# Mutations at the interface between an antibody Fv and CyaY

The target was the iron-sulfur cluster assembly protein CyaY from Azotobacter vinelandii.

Target sequence: MSLTEARFHELIDDLQQNVEDVFEDSDLDVDLENSAGVLSVRFENGSQLILSRQEPLRQLWLAARSGGFHFDYDEAGGRWICDASGDSLGELLARVTLEQIGEELEFPEL

Starting Fv, numbered sequentially along each chain: VH: QVTLVESGGGVVQPGRSLRLSCAFSGFSLSTSGMGVGWIRQAPGKGLEWVAHIYWEDDKYYNPALKSRFTISRDNSKNTLYLQMNSLRAEDTAVYFCARIYYGSDFLFDYWGQGTTVTVSS VL: DIQMTQSPSFLSASVGDRVSITCKASQDIKRYVAWYQQKPGKAPKLLIYYASYLQSGVPDRFSGSGSGTDFTLTISSLQPEDFATYYCQQYYSWPYTFGQGTKLEIK

Here is the predicted structure of the unmutated complex.
Amino acid sequence: MSLTEARFHELIDDLQQNVEDVFEDSDLDVDLENSAGVLSVRFENGSQLILSRQEPLRQLWLAARSGGFHFDYDEAGGRWICDASGDSLGELLARVTLEQIGEELEFPEL
Amino acid sequence: QVTLVESGGGVVQPGRSLRLSCAFSGFSLSTSGMGVGWIRQAPGKGLEWVAHIYWEDDKYYNPALKSRFTISRDNSKNTLYLQMNSLRAEDTAVYFCARIYYGSDFLFDYWGQGTTVTVSS
Amino acid sequence: DIQMTQSPSFLSASVGDRVSITCKASQDIKRYVAWYQQKPGKAPKLLIYYASYLQSGVPDRFSGSGSGTDFTLTISSLQPEDFATYYCQQYYSWPYTFGQGTKLEIK
């Protein structure tokens, strides 16, 4: 079942808000910017995470220090799955955050 | 508008060193999702990724060149460098500087015109 | 290192023809292939990324397809400016590697 354009953007808006909430609720000093549908998370050490949307493929893209990751929405599971590794977005965000700043954060089902 | 301009090429003898520069404008390497890198093309041959650097200063090298080549940058001058040591005849090539952009899936979306390095006795 | 093998190495065609160039990876690279066009004396130009995404400013007569190990660049109706050398490139696993090139010439 392919996502409509409207549903795709709604799902991306929701996931970006959830990611912002995780970082805002943490004790971490991060700079969050959401501009033109792109969420940027800048850490104190100057490293960043970028979450952007790729409408033609209905994908979320995550840019991290270790590279770019591409996610499809799994409608049955209600979460975003990396096309290369099969990891969920929540798992990958936790992993890249630990790699970039040494902090263990827990993300909801994403 | 994005531009990249390479310089520092020339004719050098084997075993010598050469430093290439790339002046870029229209973007900043301190901007999240940006990178710059070097790609080379030997005469009549295909393309070879040499090295690149991301906005966080993470550096990646072609394993075959890592022992002799060093990539660096000066963000205050919007300039990328390639230090090439112990040059060999097989290093003869046009060296291109190119921007890496997350919006093009971390691929080279803007390229300079190249600078030619000839390693010849 | 992942090897990228292009076919054919050389292609002769006429303006208006439909042509295809293939690229085969030495292992499964999912959709992580890009295509570049290079004219003599010029820098390469990115055409296609992630197997099928058209880079901004690239004419829609260019298209890409494939996944896994077999990828195709198609030009639906050749124009005079399309005579060039074409390279595929994998970016699934570092170090990123290019195919050897396909030279497209006027018949």
């Amino acid at each position: 079942m392919s996502l409509t354009e409207a549903r795709f953007h709604e799902l991306i808006d929701d996931l970006q808000q959830n990611v912002e909430d995780v970082f805002e609720d943490s004790d971490l000093d991060v700079d969050l910017e959401n501009s033109a549908g792109v969420l940027s998370v800048r850490f104190e050490n100057g490293s960043q995470l970028i979450l952007s949307r790729q409408e033609p493929l209905r994908q979320l893209w995550l840019a991290a220090r270790s590279g770019g990751f591409h996610f499809d929405y799994d409608e049955a599971g209600g979460r975003w799955i990396c096309d290369a590794s099969g990891d969920s977005l929540g798992e990958l965000l936790a992993r890249v955050t630990l790699e970039q700043i040494g902090e263990e954060l827990e993300f909801p089902e994403l | 508008q994005v531009t990249l301009v390479e310089s520092g090429g020339g004719v050098v003898q084997p075993g010598r060193s050469l430093r290439l520069s790339c002046a870029f404008s229209g973007f900043s390497l301190s901007t999240s999702g940006m990178g710059v890198g070097w790609i080379r093309q030997a005469p009549g041959k295909g393309l070879e990724w040499v090295a690149h650097i991301y906005w966080e200063d993470d550096k990646y090298y072609n394993p075959a060149l890592k022992s002799r080549f060093t990539i660096s940058r000066d963000n205050s001058k919007n300039t990328l460098y390639l230090q090439m040591n112990s040059l060999r005849a097989e290093d003869t090539a046009v060296y291109f500087c190119a921007r890496i952009y997350y919006g093009s899936d971390f691929l080279f979306d803007y390229w300079g015109q190249g600078t030619t390095v000839t390693v010849s006795s | 290192d992942i090897q990228m093998t292009q076919s054919p190495s050389f292609l002769s065609a006429s303006v208006g023809d439909r042509v295809s160039i293939t690229c085969k990876a030495s292992q499964d690279i999912k959709r992580y292939v890009a295509w570049y066009q290079q004219k003599p004396g010029k820098a390469p130009k990115l055409l296609i990324y992630y197997a099928s995404y058209l880079q901004s400013g690239v004419p829609d007569r260019f298209s890409g397809s494939g996944s896994g190990t077999d990828f195709t660049l198609t030009i639906s109706s050749l124009q005079p400016e399309d005579f060039a050398t074409y390279y595929c490139q994998q970016y699934y696993s570092w170090p990123y590697t290019f195919g050897q090139g396909t030279k497209l010439e006027i018949k």

Binding was never measured, and all structures and outcomes described here were computed predictions.

## The VL loops and neighbouring VH positions

The first variant placed tryptophan in place of VL Tyr91 and tyrosine in place of VL Trp94, which neither helped nor hurt predicted binding. Both mutations exchanged aromatic rings in CDR-L3, but neither this variant nor the starting Fv could be placed reliably on CyaY. The starting design was kept.

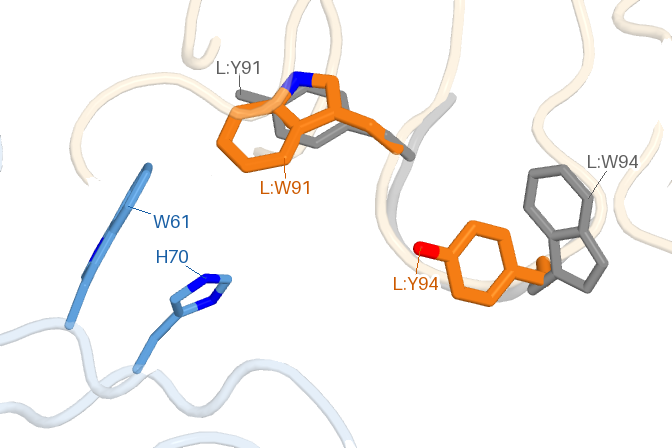
Tryptophan in place of VL Tyr91 and tyrosine in place of VL Trp94, with the old binder overlaid on the new pose, old side chains in gray, new ones in orange, and target Trp61 and His70 in blue. These views use one predicted model apiece and draw its polar contacts as dashes; some don't hold up in repeat predictions, and the text doesn't count them.

Relative to the starting design, leucine in place of VH Asp105 and valine in place of VL Tyr49 left the modelled association equally poor. One removed a charge from CDR-H3 and the other a ring from the framework. The binding orientation remained uncertain, and neither was retained.

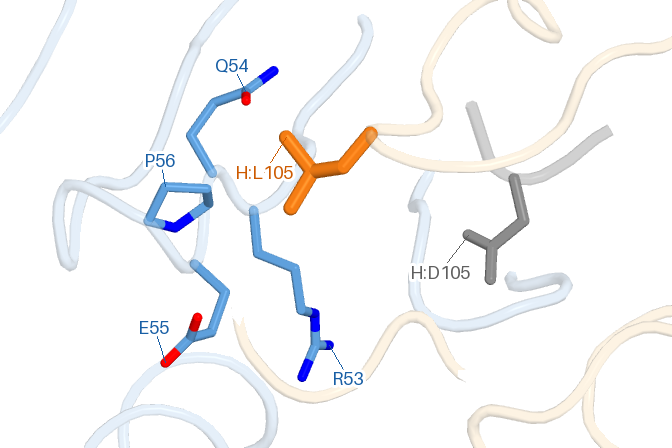
Leucine in place of VH Asp105, with the old binder overlaid on the new pose beside target Arg53, Gln54, Glu55 and Pro56.

With tyrosine in place of VL Trp94 and tryptophan in place of VL Tyr96, predicted binding was stronger than for the starting design. The pair moved the larger ring further along CDR-L3, although the complex was still too uncertain for contacts to explain the gain. Both mutations were carried forward.

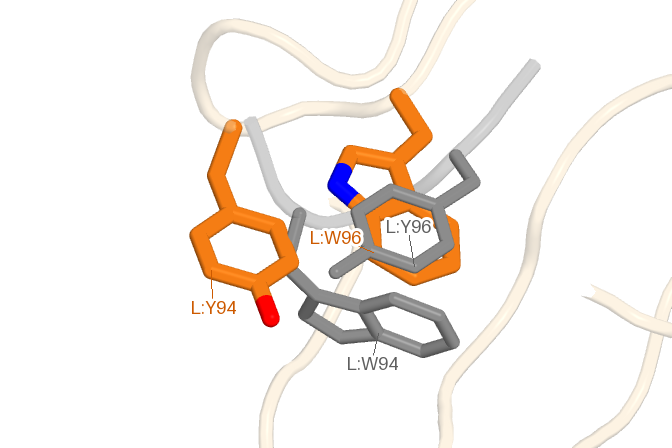
Tyrosine in place of VL Trp94 and tryptophan in place of VL Tyr96.

Serine in place of VL Tyr53 made little difference to computed binding compared with the best design so far. A small hydroxyl side chain replaced an aromatic one in CDR-L2, but no dependable contacts could be assigned to either. Tyrosine was kept.

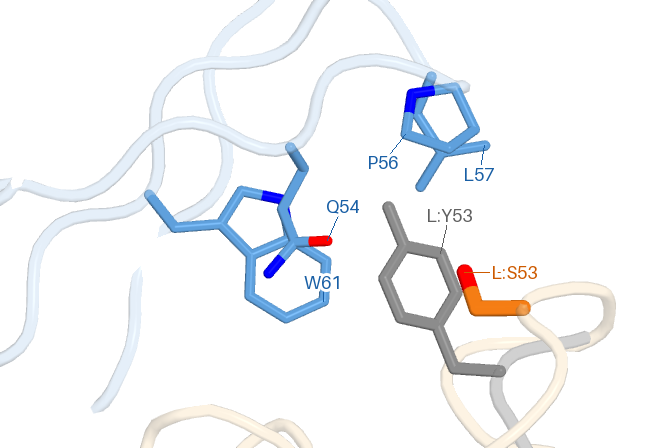
Serine in place of VL Tyr53, with target Gln54, Pro56, Leu57 and Trp61.

## The VH loops and the target sheet

Threonine in place of VH Ser32, combined with valine in place of VH Met34, did not appreciably alter the predicted association. Both introduced β-branched side chains into CDR-H1. The placement of the Fv remained unresolved, and the variant was set aside.

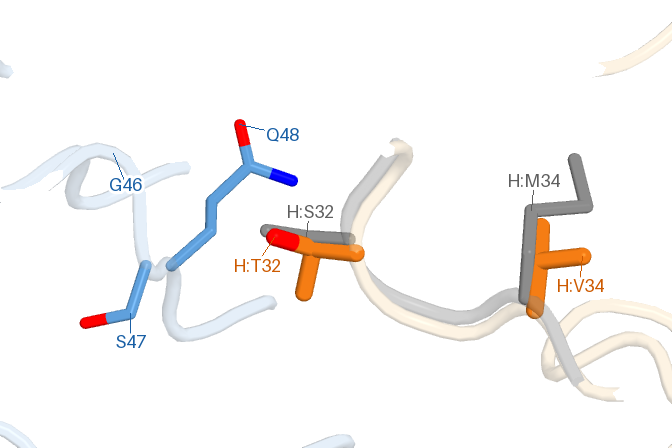
Threonine in place of VH Ser32 and valine in place of VH Met34, with target Gly46, Ser47 and Gln48.

With asparagine in place of VH Ser104, binding was predicted to be stronger than for the best design so far. The Fv now adopted a credible position on CyaY, yet the asparagine made no consistent contact with it. The amide may have acted indirectly, through the conformation of CDR-H3. This mutation was retained.

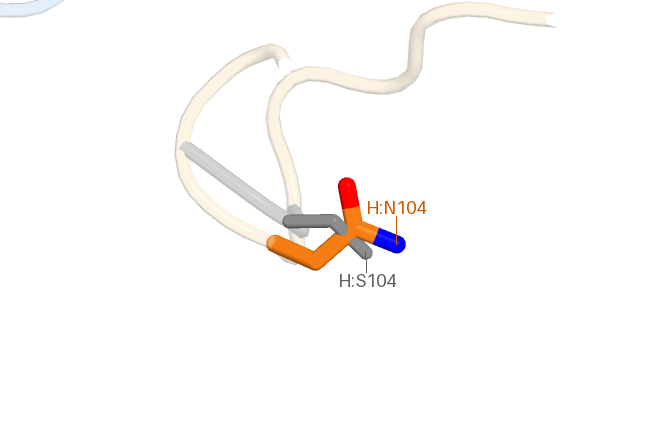
Asparagine in place of VH Ser104, with no target residue near enough to show.

The next variant carried serine in place of VH Asn104 and tyrosine in place of VH Phe106, which probably hurt predicted binding. The phenylalanine had rested against target Ala63, Gly67 and Gly68, small residues that leave room for a ring to approach the sheet. Tyrosine preserved these contacts and added a hydrogen bond to the backbone of target Ala64. However, VH Ser32 lost its hydrogen bond to target Gln48, and VH Glu56 lost contact with target Ser47. The added bond thus brought no apparent net benefit, although the two mutations could not be separated. Both were discarded.

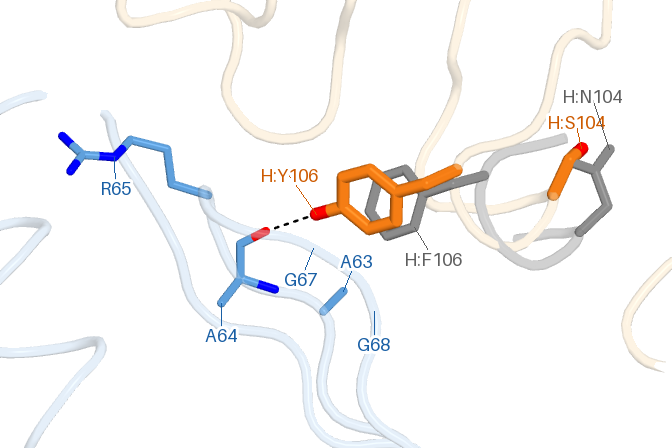
Tyrosine in place of VH Phe106 and serine in place of VH Asn104, with target Ala63, Ala64, Arg65, Gly67 and Gly68.

Relative to the best design so far, alanine in place of VH Gly33, valine in place of VH Met34 and tryptophan in place of VH Tyr102 strengthened the modelled association. The alanine grazed target Gln48 and Ile50, where glycine had made no regular contact, while neither residue at VH position 34 engaged CyaY. The tyrosine had lain against target Ile50 and Ala63, whereas tryptophan contacted Ile50 alone. VH Ser32 lost both its packing and its hydrogen bond with target Gln48. Better nonpolar coverage of target Ile50 may have outweighed these losses, but no single mutation could be credited. All three were carried forward.

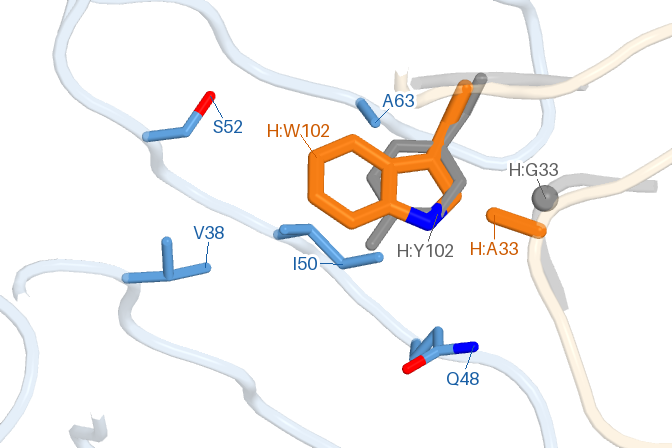
Tryptophan in place of VH Tyr102 and alanine in place of VH Gly33, with target Val38, Gln48, Ile50, Ser52 and Ala63.

With aspartate in place of VH Glu56 and serine in place of VH Gly103, predicted binding was far weaker. The glutamate had no persistent target contact, whereas the shorter aspartate packed against target Arg65 and formed a salt bridge with it. Its CDR-H2 neighbour, VH Asp58, lost those same interactions, so the bridge had merely changed partners. Neither residue at VH position 103 engaged CyaY. The new pairing may have had poorer geometry, although this variant did not isolate it. Neither mutation was kept.

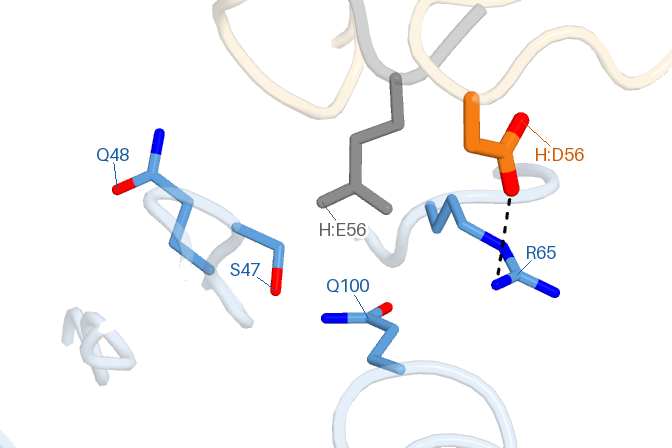
Aspartate in place of VH Glu56, with target Ser47, Gln48, Arg65 and Gln100.

Glycine in place of VH Ala33, methionine in place of VH Val34 and serine in place of VH Gly103 together hurt computed binding. Removing the alanine methyl group abolished its light contact with target Gln48 and Ile50, and the other two positions still had no stable target partner. VH Ser32 regained its packing and hydrogen bond with target Gln48, which evidently did not compensate. The best design so far was unchanged.

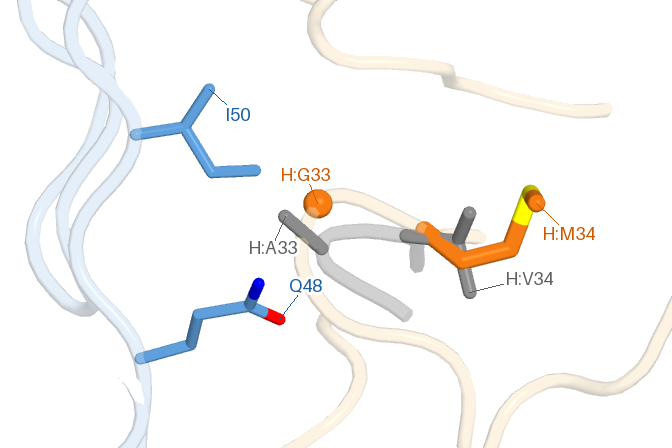
Glycine in place of VH Ala33 and methionine in place of VH Val34, with target Gln48 and Ile50.

## CDR-H3 and its surrounding loops

Glutamate in place of VH Tyr101, together with serine in place of VH Gly103, strengthened the predicted association. Neither position contacted CyaY consistently before or after, so direct contacts did not explain the gain. An effect on loop shape or charge distribution was possible. Both mutations were retained, and the tolerance of serine here suggested that VH Asp56 had been the main liability in the earlier pair.

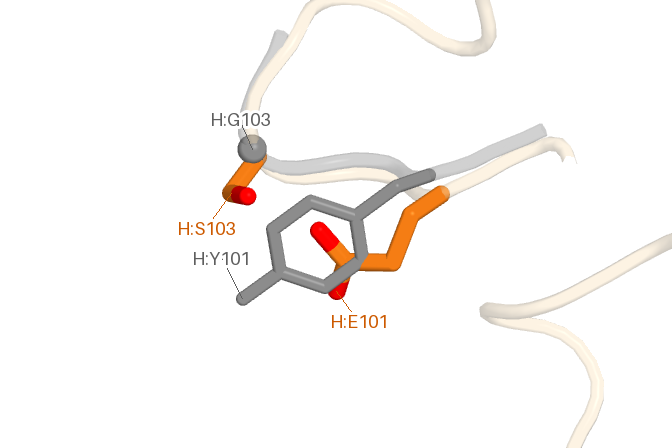
Glutamate in place of VH Tyr101 and serine in place of VH Gly103.

With threonine in place of VH Glu101, methionine in place of VH Ser103 and threonine in place of VL Tyr94, modelled binding was weaker than for the best design so far. None of the old or new residues held a contact with the target, leaving the decline unexplained. The variant was dropped.

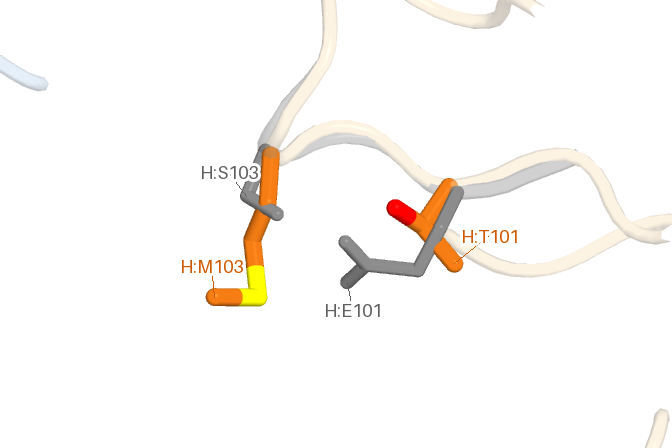
Threonine in place of VH Glu101 and methionine in place of VH Ser103.

Threonine in place of VH Glu101 was then evaluated alone, and it hurt predicted binding. Neither side chain engaged CyaY directly, but VL Tyr53 lost its packing against target Pro56. The glutamate may therefore have influenced how VL sat on the target, and it was kept.

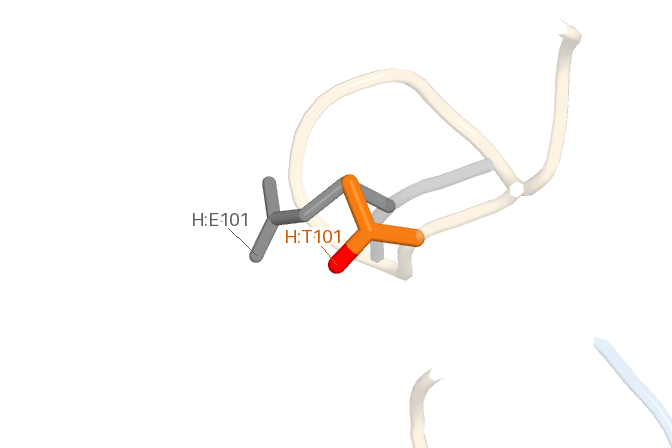
Threonine in place of VH Glu101, with no target residue near enough to show.

Relative to the best design so far, valine in place of VH Ala33, glutamine in place of VH Ser103 and threonine in place of VL Tyr94 left the computed association about the same. Valine packed against target Ile50 and Ala63, whereas alanine had only brushed Gln48 and Ile50. The other two positions remained without lasting contacts. Fuller packing gave no net advantage in this combination, which was not adopted.

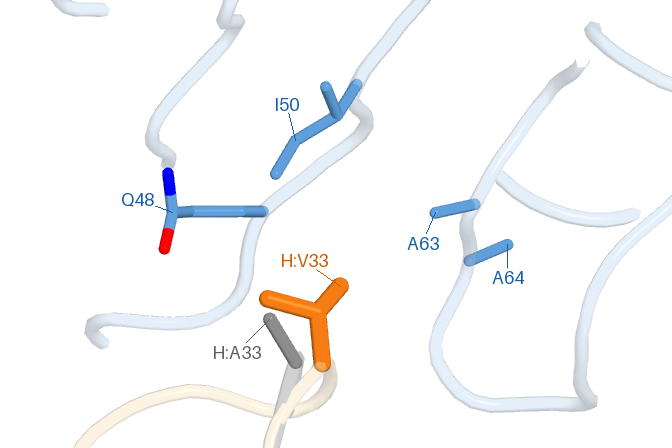
Valine in place of VH Ala33, with target Gln48, Ile50, Ala63 and Ala64.

With valine in place of VH Ala33, threonine in place of VH Glu101 and threonine in place of VL Tyr94, predicted binding was weaker. The valine reached target Gln48, Ile50 and Ala63, while neither threonine engaged CyaY. VL Tyr53 again lost contact with target Pro56, as it had with VH Thr101 alone, making that mutation the likely cause. None of the three was retained.

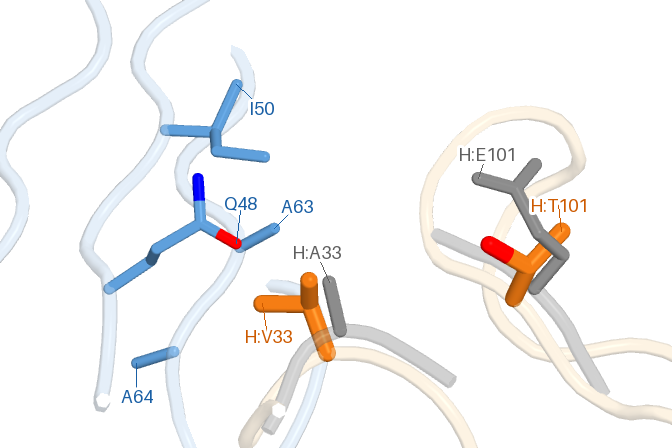
Valine in place of VH Ala33 and threonine in place of VH Glu101, with target Gln48, Ile50, Ala63 and Ala64.

## The interface as a whole

The best design overall combined VH Ala33, Val34, Glu101, Trp102, Ser103 and Asn104 with VL Tyr94 and Trp96. It was predicted to bind far better than the starting Fv, and its interface was modelled with confidence.

Final sequence: VH: QVTLVESGGGVVQPGRSLRLSCAFSGFSLSTSAVGVGWIRQAPGKGLEWVAHIYWEDDKYYNPALKSRFTISRDNSKNTLYLQMNSLRAEDTAVYFCARIEWSNDFLFDYWGQGTTVTVSS VL: DIQMTQSPSFLSASVGDRVSITCKASQDIKRYVAWYQQKPGKAPKLLIYYASYLQSGVPDRFSGSGSGTDFTLTISSLQPEDFATYYCQQYYSYPWTFGQGTKLEIK

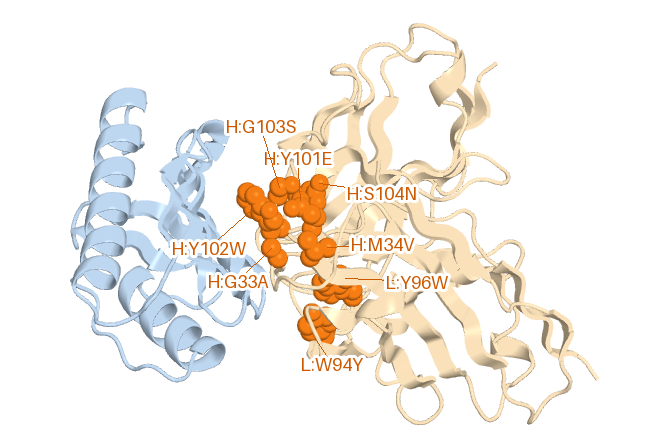
The final complex, with CyaY in pale blue, the Fv in pale orange and side chains that differ from the start as orange spheres.

The predictions favored aromatic side chains spread across the CyaY sheet and its margins. VH Trp102 covered target Ile50, VH Phe106 lay on target Ala63, Gly67 and Gly68, and VH Trp55 met target Asn45, Gly46 and Ser47. VL Tyr49, Tyr50 and Tyr53 gathered around target Trp61, with the latter two joining VL Arg31 against target Leu57.

Polar partners accompanied this packing. VL Tyr32 formed hydrogen bonds with target His70 and Asp83, VL Tyr50 with target Gln59 and Asp83, VH Asp105 with target His70, and VH Ser32 with the backbone of target Gln48. VH Asp58 supplied the carboxylate for target Arg65. Most of these residues came from the starting sequence and were not tested individually.

Away from direct contact, single mutations supported asparagine over serine at VH position 104 and glutamate over threonine at VH position 101. Combined mutations suggested keeping a small nonpolar side chain at VH position 33, and avoiding glycine there or an aspartate at VH position 56 that competes for target Arg65. Overall, the predictions favored preserving the aromatic surface, its polar partners and the CDR-H3 residues behind them over adding an extra contact at the cost of existing ones.